Q: The target is thioredoxin: MTKYIKDINDTSFDKDVLKSKLPVLVDFWAGWCVPCKTVSIILDEISKKYINKIKIVKINVDLNKIVPEKFNIRGIPTLILFKNGKNIAQKVGSLTKNELISFIDNNI

The starting binder is a nanobody: EVQLVESGGGLVQPGGSLTLSCAASGFSISTFTMAWYRQAPGKKRELVAGIDEGGTTIYMDSVKGRFTISRDNAKNSVYLQMNSLRAEDTAVYYCAAHSYFDPDLSYWGQGTLVTVSS

Backbone model:
């Protein structure tokens, strides 16, 4: 969708997330999920602010089953921040723009 | 036994209208996001419209302004009003129920065929 947010899948997760030099914010979503659309809009709005600070990627849980199971995703939307290949922070459920900014800033 | 049963499909001319119905049994739709999907021959199944438990809706871009999803929790049913139908709307339409709290839990109907042809 945008230059700054990449759609990823089960086969690219290792390269794009776990082996990334930058921290990676991963958005677990599905097309039918109304609050997931809200998070997606907020991510688009803030993406320029975080150029060269974090990577932002999205993974669709209907099309990809391996990564969501590996990280025990039991609800959507779920945001996970990865740093050096490790899950360092996680948020389940929708959040406001300010809450998302705080989530990122407090954990990088 | 959980079931979703679609009805209302058929043959309609371009510019025409159809109403699809989806009746649920074995569970209450009140706590689910309900959705309509469609699959045309040789194509992937795609989300057409969704409606959450509070009534908030999502539509794919190509159907906005033409299709309306609605739910009636008292009748345990979901509807898709399709107006200004086009040939590209020809597909098998499926009703589905989804849960935010268990995205792997989905119930699906068998589908109803909609053909838009002159």
């Amino acid at each position: 969708m945008t230059k700054y947010i990449k759609d990823i899948n089960d086969t690219s997760f290792d390269k794009d997330v776990l082996k990334s030099k930058l921290p990676v914010l991963v958005d677990f979503w599905a097309g039918w999920c109304v609050p997931c659309k809200t998070v997606s809009i907020i991510l688009d709005e803030i993406s320029k602010k975080y150029i060269n600070k974090i990577k932002i990627v999205k993974i669709n849980v209907d099309l990809n089953k391996i990564v969501p199971e590996k990280f025990n995703i039991r609800g959507i939307p779920t945001l996970i921040l990865f740093k050096n290949g490790k899950n360092i922070a996680q948020k389940v459920g929708s959040l406001t723009k300010n809450e998302l900014i705080s989530f990122i800033d407090n954990n990088i | 036994e959980v079931q979703l049963v679609e009805s209302g499909g058929g043959l309609v001319q371009p510019g025409g209208s159809l109403t699809l119905s989806c009746a649920a049994s074995g569970f209450s739709i009140s706590t689910f996001t309900m959705a309509w999907y469609r699959q045309a021959p040789g194509k992937k199944r795609e989300l057409v419209a969704g409606i959450d438990e509070g009534g908030t809706t999502i539509y794919m871009d190509s159907v906005k302004g033409r299709f309306t999803i609605s739910r009636d929790n008292a009748k345990n049913s979901v509807y898709l009003q399709m107006n200004s139908l086009r040939a590209e709307d020809t597909a098998v339409y499926y009703c589905a129920a989804h849960s935010y709290f268990d995205p792997d839990l989905s119930y699906w109907g068998q589908g109803t065929l909609v053909t838009v042809s002159s």

Where do they meet?

A: The structures and binding effects described here are all computed, not measured. The site covers target Gly31 to Pro35, including Trp32, and nearby Lys37, Lys65 and Ile76. All three binder CDR loops and some framework residues take part. Numbering runs sequentially along each chain, without an antibody scheme. Each variant is compared with the template, the best design so far.

Q: Binder Tyr100, in CDR3, rests against target Trp32, Cys33 and Pro35, with a backbone hydrogen bond to Ile76. Is Tyr100 to Leu an improvement?

A: Yes, a large predicted improvement, and it becomes the template. Leucine keeps those contacts and also packs against Ile76, while binder Ile58 reaches Trp32. A smaller, branched side chain probably fits this hydrophobic patch better.

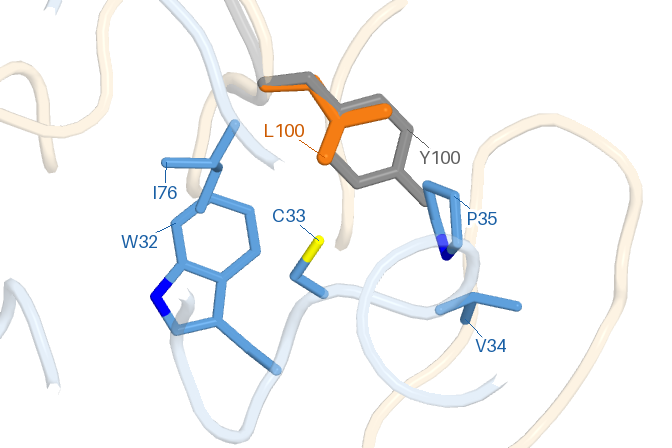
Tyr100 to Leu, with the old side chain gray, the new one orange, and target Trp32, Cys33, Val34, Pro35 and Ile76 blue. Each close-up shows one of several predicted models, with close polar atoms joined by dashes; the description keeps to bonds found in a majority of the models.

Q: Binder Asp52, in CDR2, lies against target Val34. Is Asp52 to Leu positive, negative or null for affinity?

A: Strongly negative, by prediction. The variant has no reliable modelled placement, so contacts cannot explain the loss.

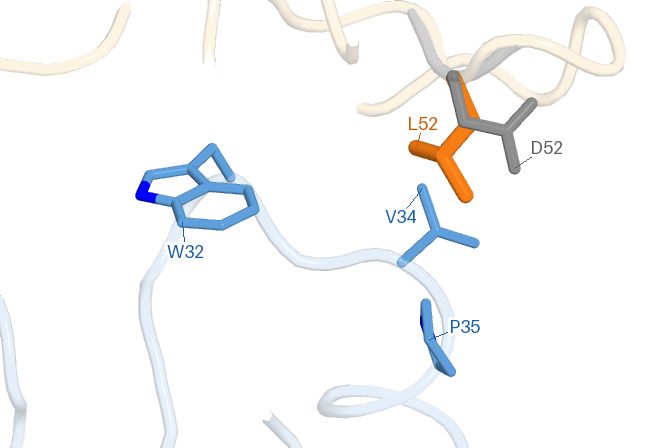
Asp52 to Leu, overlaid on the template's pose, with target Trp32, Val34 and Pro35.

Q: Binder Ser99, in CDR3, only grazes target Trp32. Does Ser99 to Asn hurt binding?

A: No, predicted binding is essentially unchanged, and serine stays. Binder Pro103 gains contact with Trp32, but asparagine itself remains peripheral, which may be why it matters little.

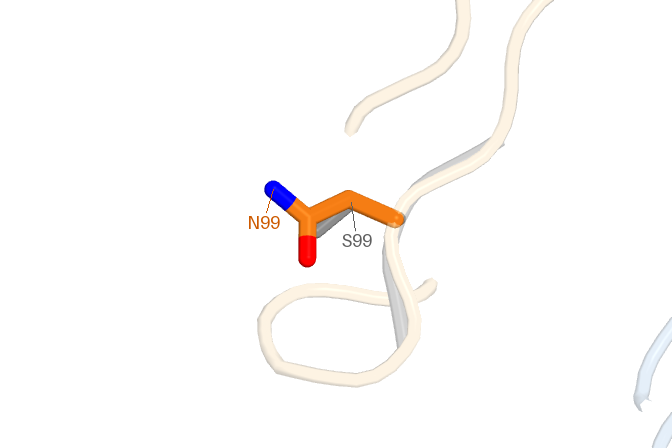
Ser99 to Asn, with no target residue near enough to show.

Q: Binder Thr56, in CDR2, leans on target Val34. How does Thr56 to Gly affect recognition?

A: Predicted recognition improves, and Gly56 joins the template. Glycine hardly reaches Val34, so added contact is not the explanation. Its backbone freedom may let the loop settle more comfortably.

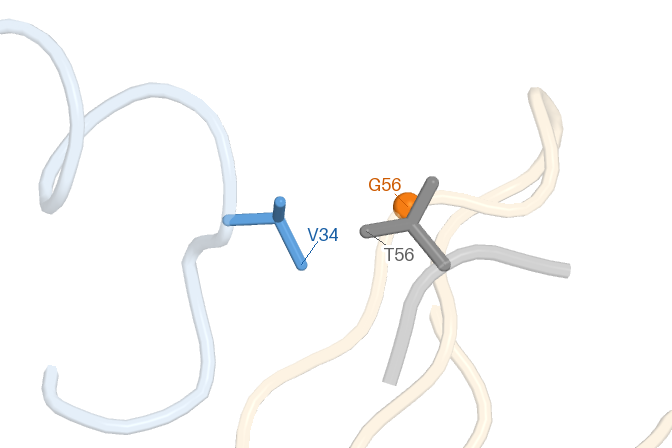
Thr56 to Gly beside target Val34.

Q: Binder His98, in CDR3, sits against target Trp32. Does His98 to Phe disrupt association?

A: Yes, association is predicted to weaken. Phenylalanine still meets Trp32, but binder Pro103 loses the template's contact with target Gly75. The larger ring may nudge the loop.

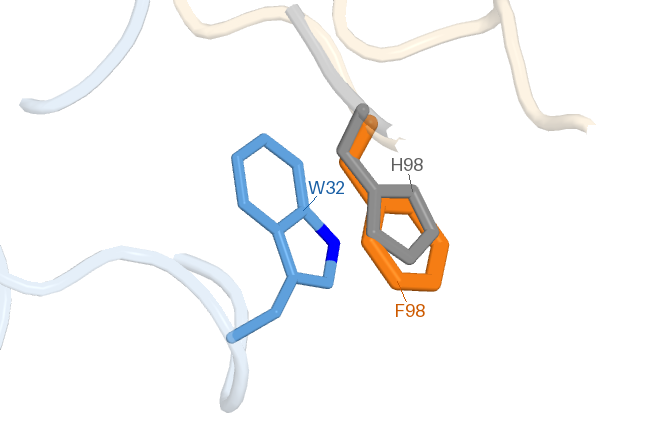
His98 to Phe beside target Trp32.

Q: Could His98 to Val, at that same Trp32 contact, boost binding?

A: No, it sharply reduces predicted binding, so histidine stays. No dependable bound arrangement emerges. Perhaps a short, branched side chain cannot stand in for a flat ring against tryptophan.

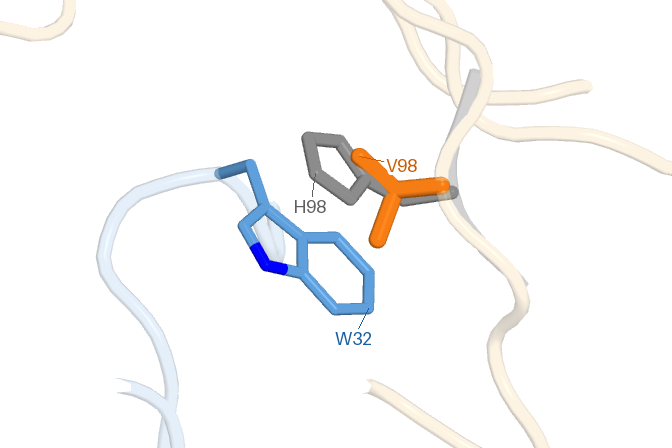
His98 to Val, overlaid on the template's pose, with target Trp32.

Q: Binder Leu100 touches target Trp32, Cys33, Pro35 and Ile76. Does Leu100 to Phe represent an improvement?

A: No, a large predicted regression. Phenylalanine still touches Pro35 and Ile76 but loses Trp32, Cys33 and the backbone hydrogen bond, and binder Pro103 leaves target Gly75. Since tyrosine also trails leucine, this spot seems ill suited to aromatic rings.

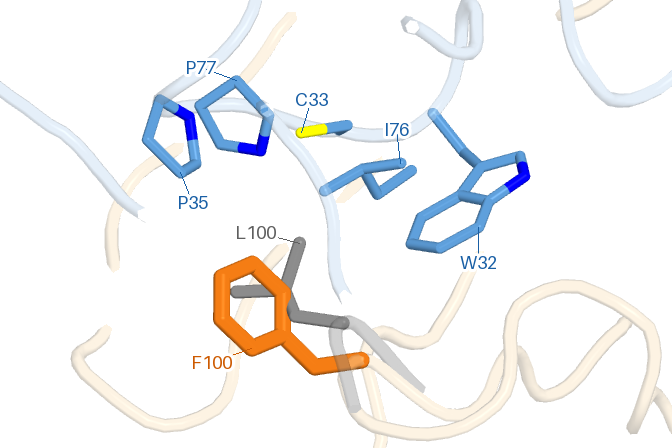
Leu100 to Phe among target Trp32, Cys33, Pro35, Ile76 and Pro77.

Q: Binder Asp104, in CDR3, forms a salt bridge with target Lys65. How would you rate Asp104 to Tyr for affinity?

A: Null, by prediction, so aspartate stays. Tyrosine trades the bridge for packing against target Pro68 and a hydrogen bond to the Ile73 backbone, while binder Pro103 loses target Gly75. The gains and losses plausibly cancel.

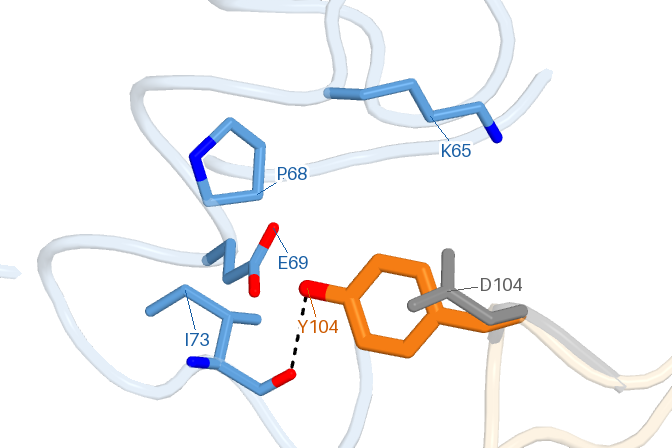
Asp104 to Tyr with target Lys65, Pro68, Glu69 and Ile73.

Q: Binder Pro103, in CDR3, contacts target Gly75 and Ile76. Does Pro103 to Ile hurt binding?

A: No, it is predicted to help, and Ile103 enters the template. Isoleucine nestles against target Val61, Ile73, Arg74 and Ile76, and its backbone hydrogen-bonds to that of Arg74. Binder Asp102 gains its own backbone bond and a salt bridge with Arg74, although binder Asp104 loses its bridge to Lys65. Unlike proline, isoleucine has a backbone NH to donate, which, along with its hydrophobic reach, probably helps the two loops pair.

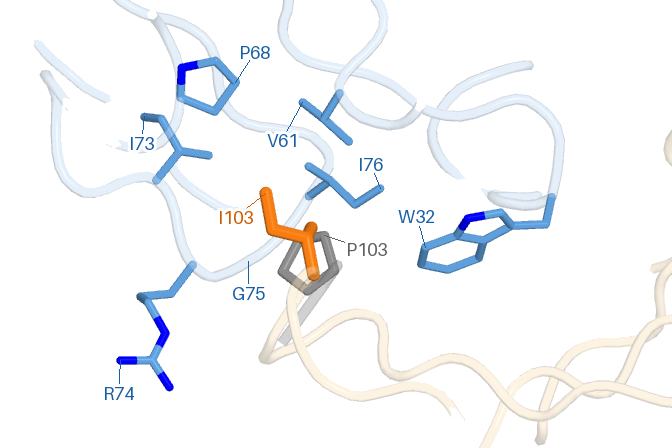
Pro103 to Ile with target Trp32, Val61, Pro68, Ile73, Arg74, Gly75 and Ile76.

Q: Binder Ser99 still just brushes target Trp32. What does Ser99 to Asp do to recognition?

A: Modelled recognition looks essentially the same, and serine is retained. Aspartate makes equally faint contact, so its charge apparently finds no partner.

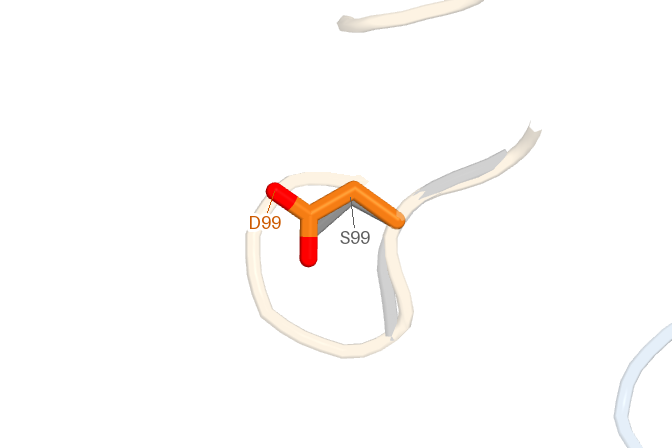
Ser99 to Asp, with no target residue close enough to draw.

Q: Binder Thr33, in CDR1, rests on target Trp32. Does Thr33 to Met disrupt association?

A: Yes, computed association weakens. Methionine touches both Trp32 and Val34, but binder framework residue Leu47 loses target Gly31. The longer side chain may crowd the interface.

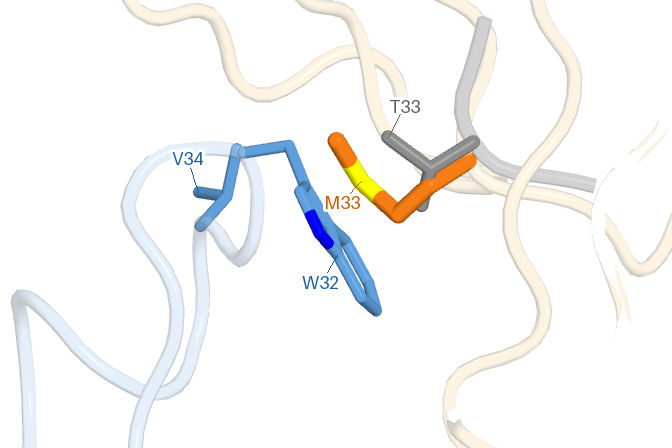
Thr33 to Met beside target Trp32 and Val34.

Q: Binder Thr31, also in CDR1, has no consistent target contact. Could Thr31 to Ile boost binding?

A: No, binding is expected to stay level, and the template stands. Isoleucine makes no lasting contact either, so it presumably has nothing to bury against.

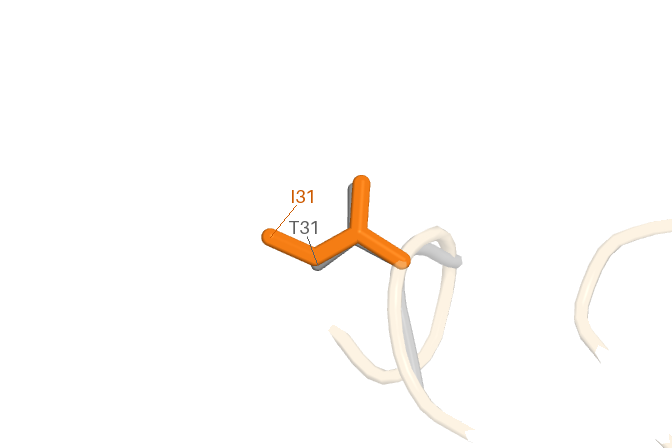
Thr31 to Ile, with no target residue within drawing range.

Q: Binder Asp52 still lies against target Val34. Is Asp52 to Leu an improvement on the present template?

A: No, a predicted regression, though milder than before. Leucine reaches Val34 and Pro35, so touching more residues does not ensure a better fit. Its branched shape may sit awkwardly here.

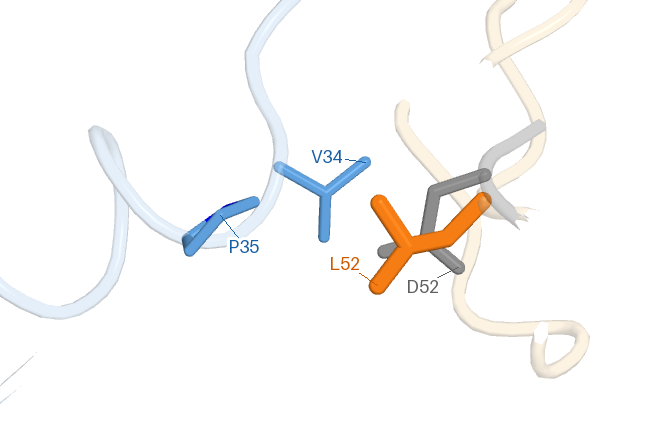
Asp52 to Leu beside target Val34 and Pro35.

Q: At that same Val34 contact, is Asp52 to Met positive, negative or null?

A: Null for predicted affinity, so aspartate remains. Methionine also reaches Val34 and Pro35. This suggests that the charge is dispensable and that a flexible chain adapts where leucine cannot.

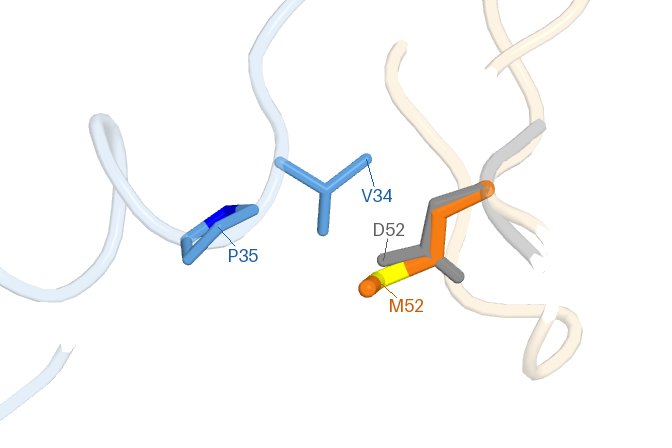
Asp52 to Met beside target Val34 and Pro35.

Q: Binder His98 still meets target Trp32. With Ile103 in place, does His98 to Phe hurt binding?

A: No, predicted binding is essentially unchanged this time, and histidine is kept. Phenylalanine holds the Trp32 contact, while binder Leu47 loses its own. The altered CDR3 may accommodate the ring better, so a replacement's effect can depend on its template.

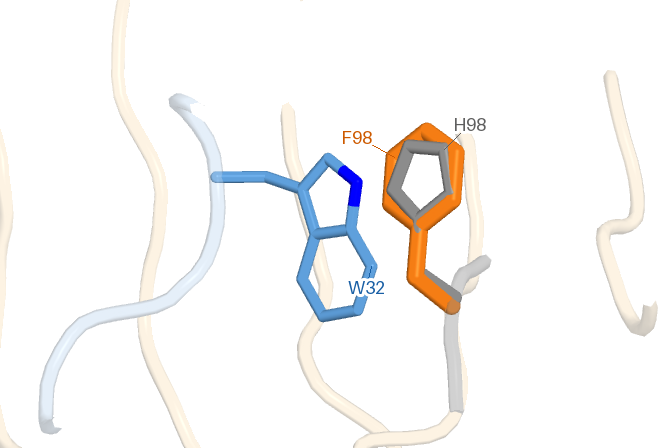
His98 to Phe next to target Trp32.

Q: Binder Phe101, in CDR3, skims target Arg74 and Gly75. Can you help me understand the effect of Phe101 to Thr on recognition?

A: Recognition looks about the same in the predictions, so phenylalanine stays. Threonine touches those residues just as lightly, suggesting that the ring contributes little.

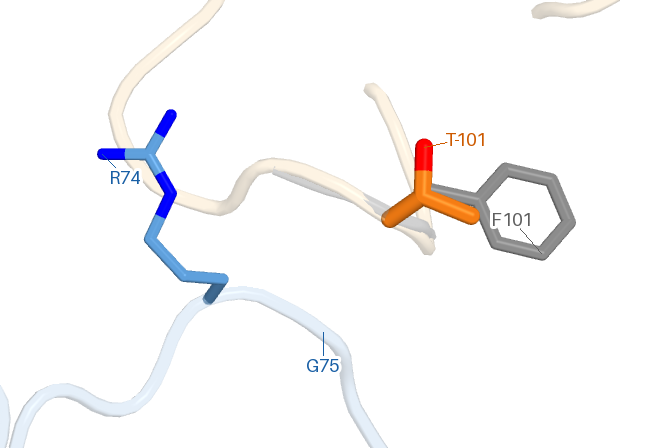
Phe101 to Thr near target Arg74 and Gly75.

Q: Which design comes out best overall?

A: The one combining Thr56 to Gly, Tyr100 to Leu and Pro103 to Ile. It is predicted to bind far better than the start, with a confidently modelled interface.

Its sequence is: EVQLVESGGGLVQPGGSLTLSCAASGFSISTFTMAWYRQAPGKKRELVAGIDEGGGTIYMDSVKGRFTISRDNAKNSVYLQMNSLRAEDTAVYYCAAHSLFDIDLSYWGQGTLVTVSS

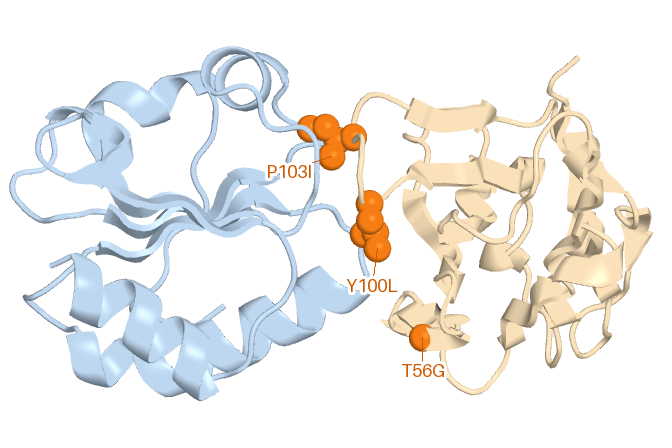
The whole complex, with the target pale blue, the binder pale orange and side chains that differ from the start as orange spheres.

Q: What does this target want from a binder?

A: The predictions favor two branched, aliphatic anchors in CDR3. Leu100 fits among target Trp32, Cys33, Pro35 and Ile76, while Ile103 covers target Val61, Ile73, Arg74 and Ile76. Backbone hydrogen bonds to Ile76 and Arg74 accompany them, as does a salt bridge from binder Asp102 to Arg74.

Around target Trp32, they favor a small threonine at binder position 33 and a ring such as histidine at 98, supported by Leu47. Near target Val34, they favor glycine at binder position 56 and accept aspartate or methionine at 52, while binder Ile58 spans target Val34 and Lys37. The replacements tried at binder positions 31, 99, 101 and 104 make little difference. The predictions argue against aromatic rings at 100, valine at 98, leucine at 52 and methionine at 33.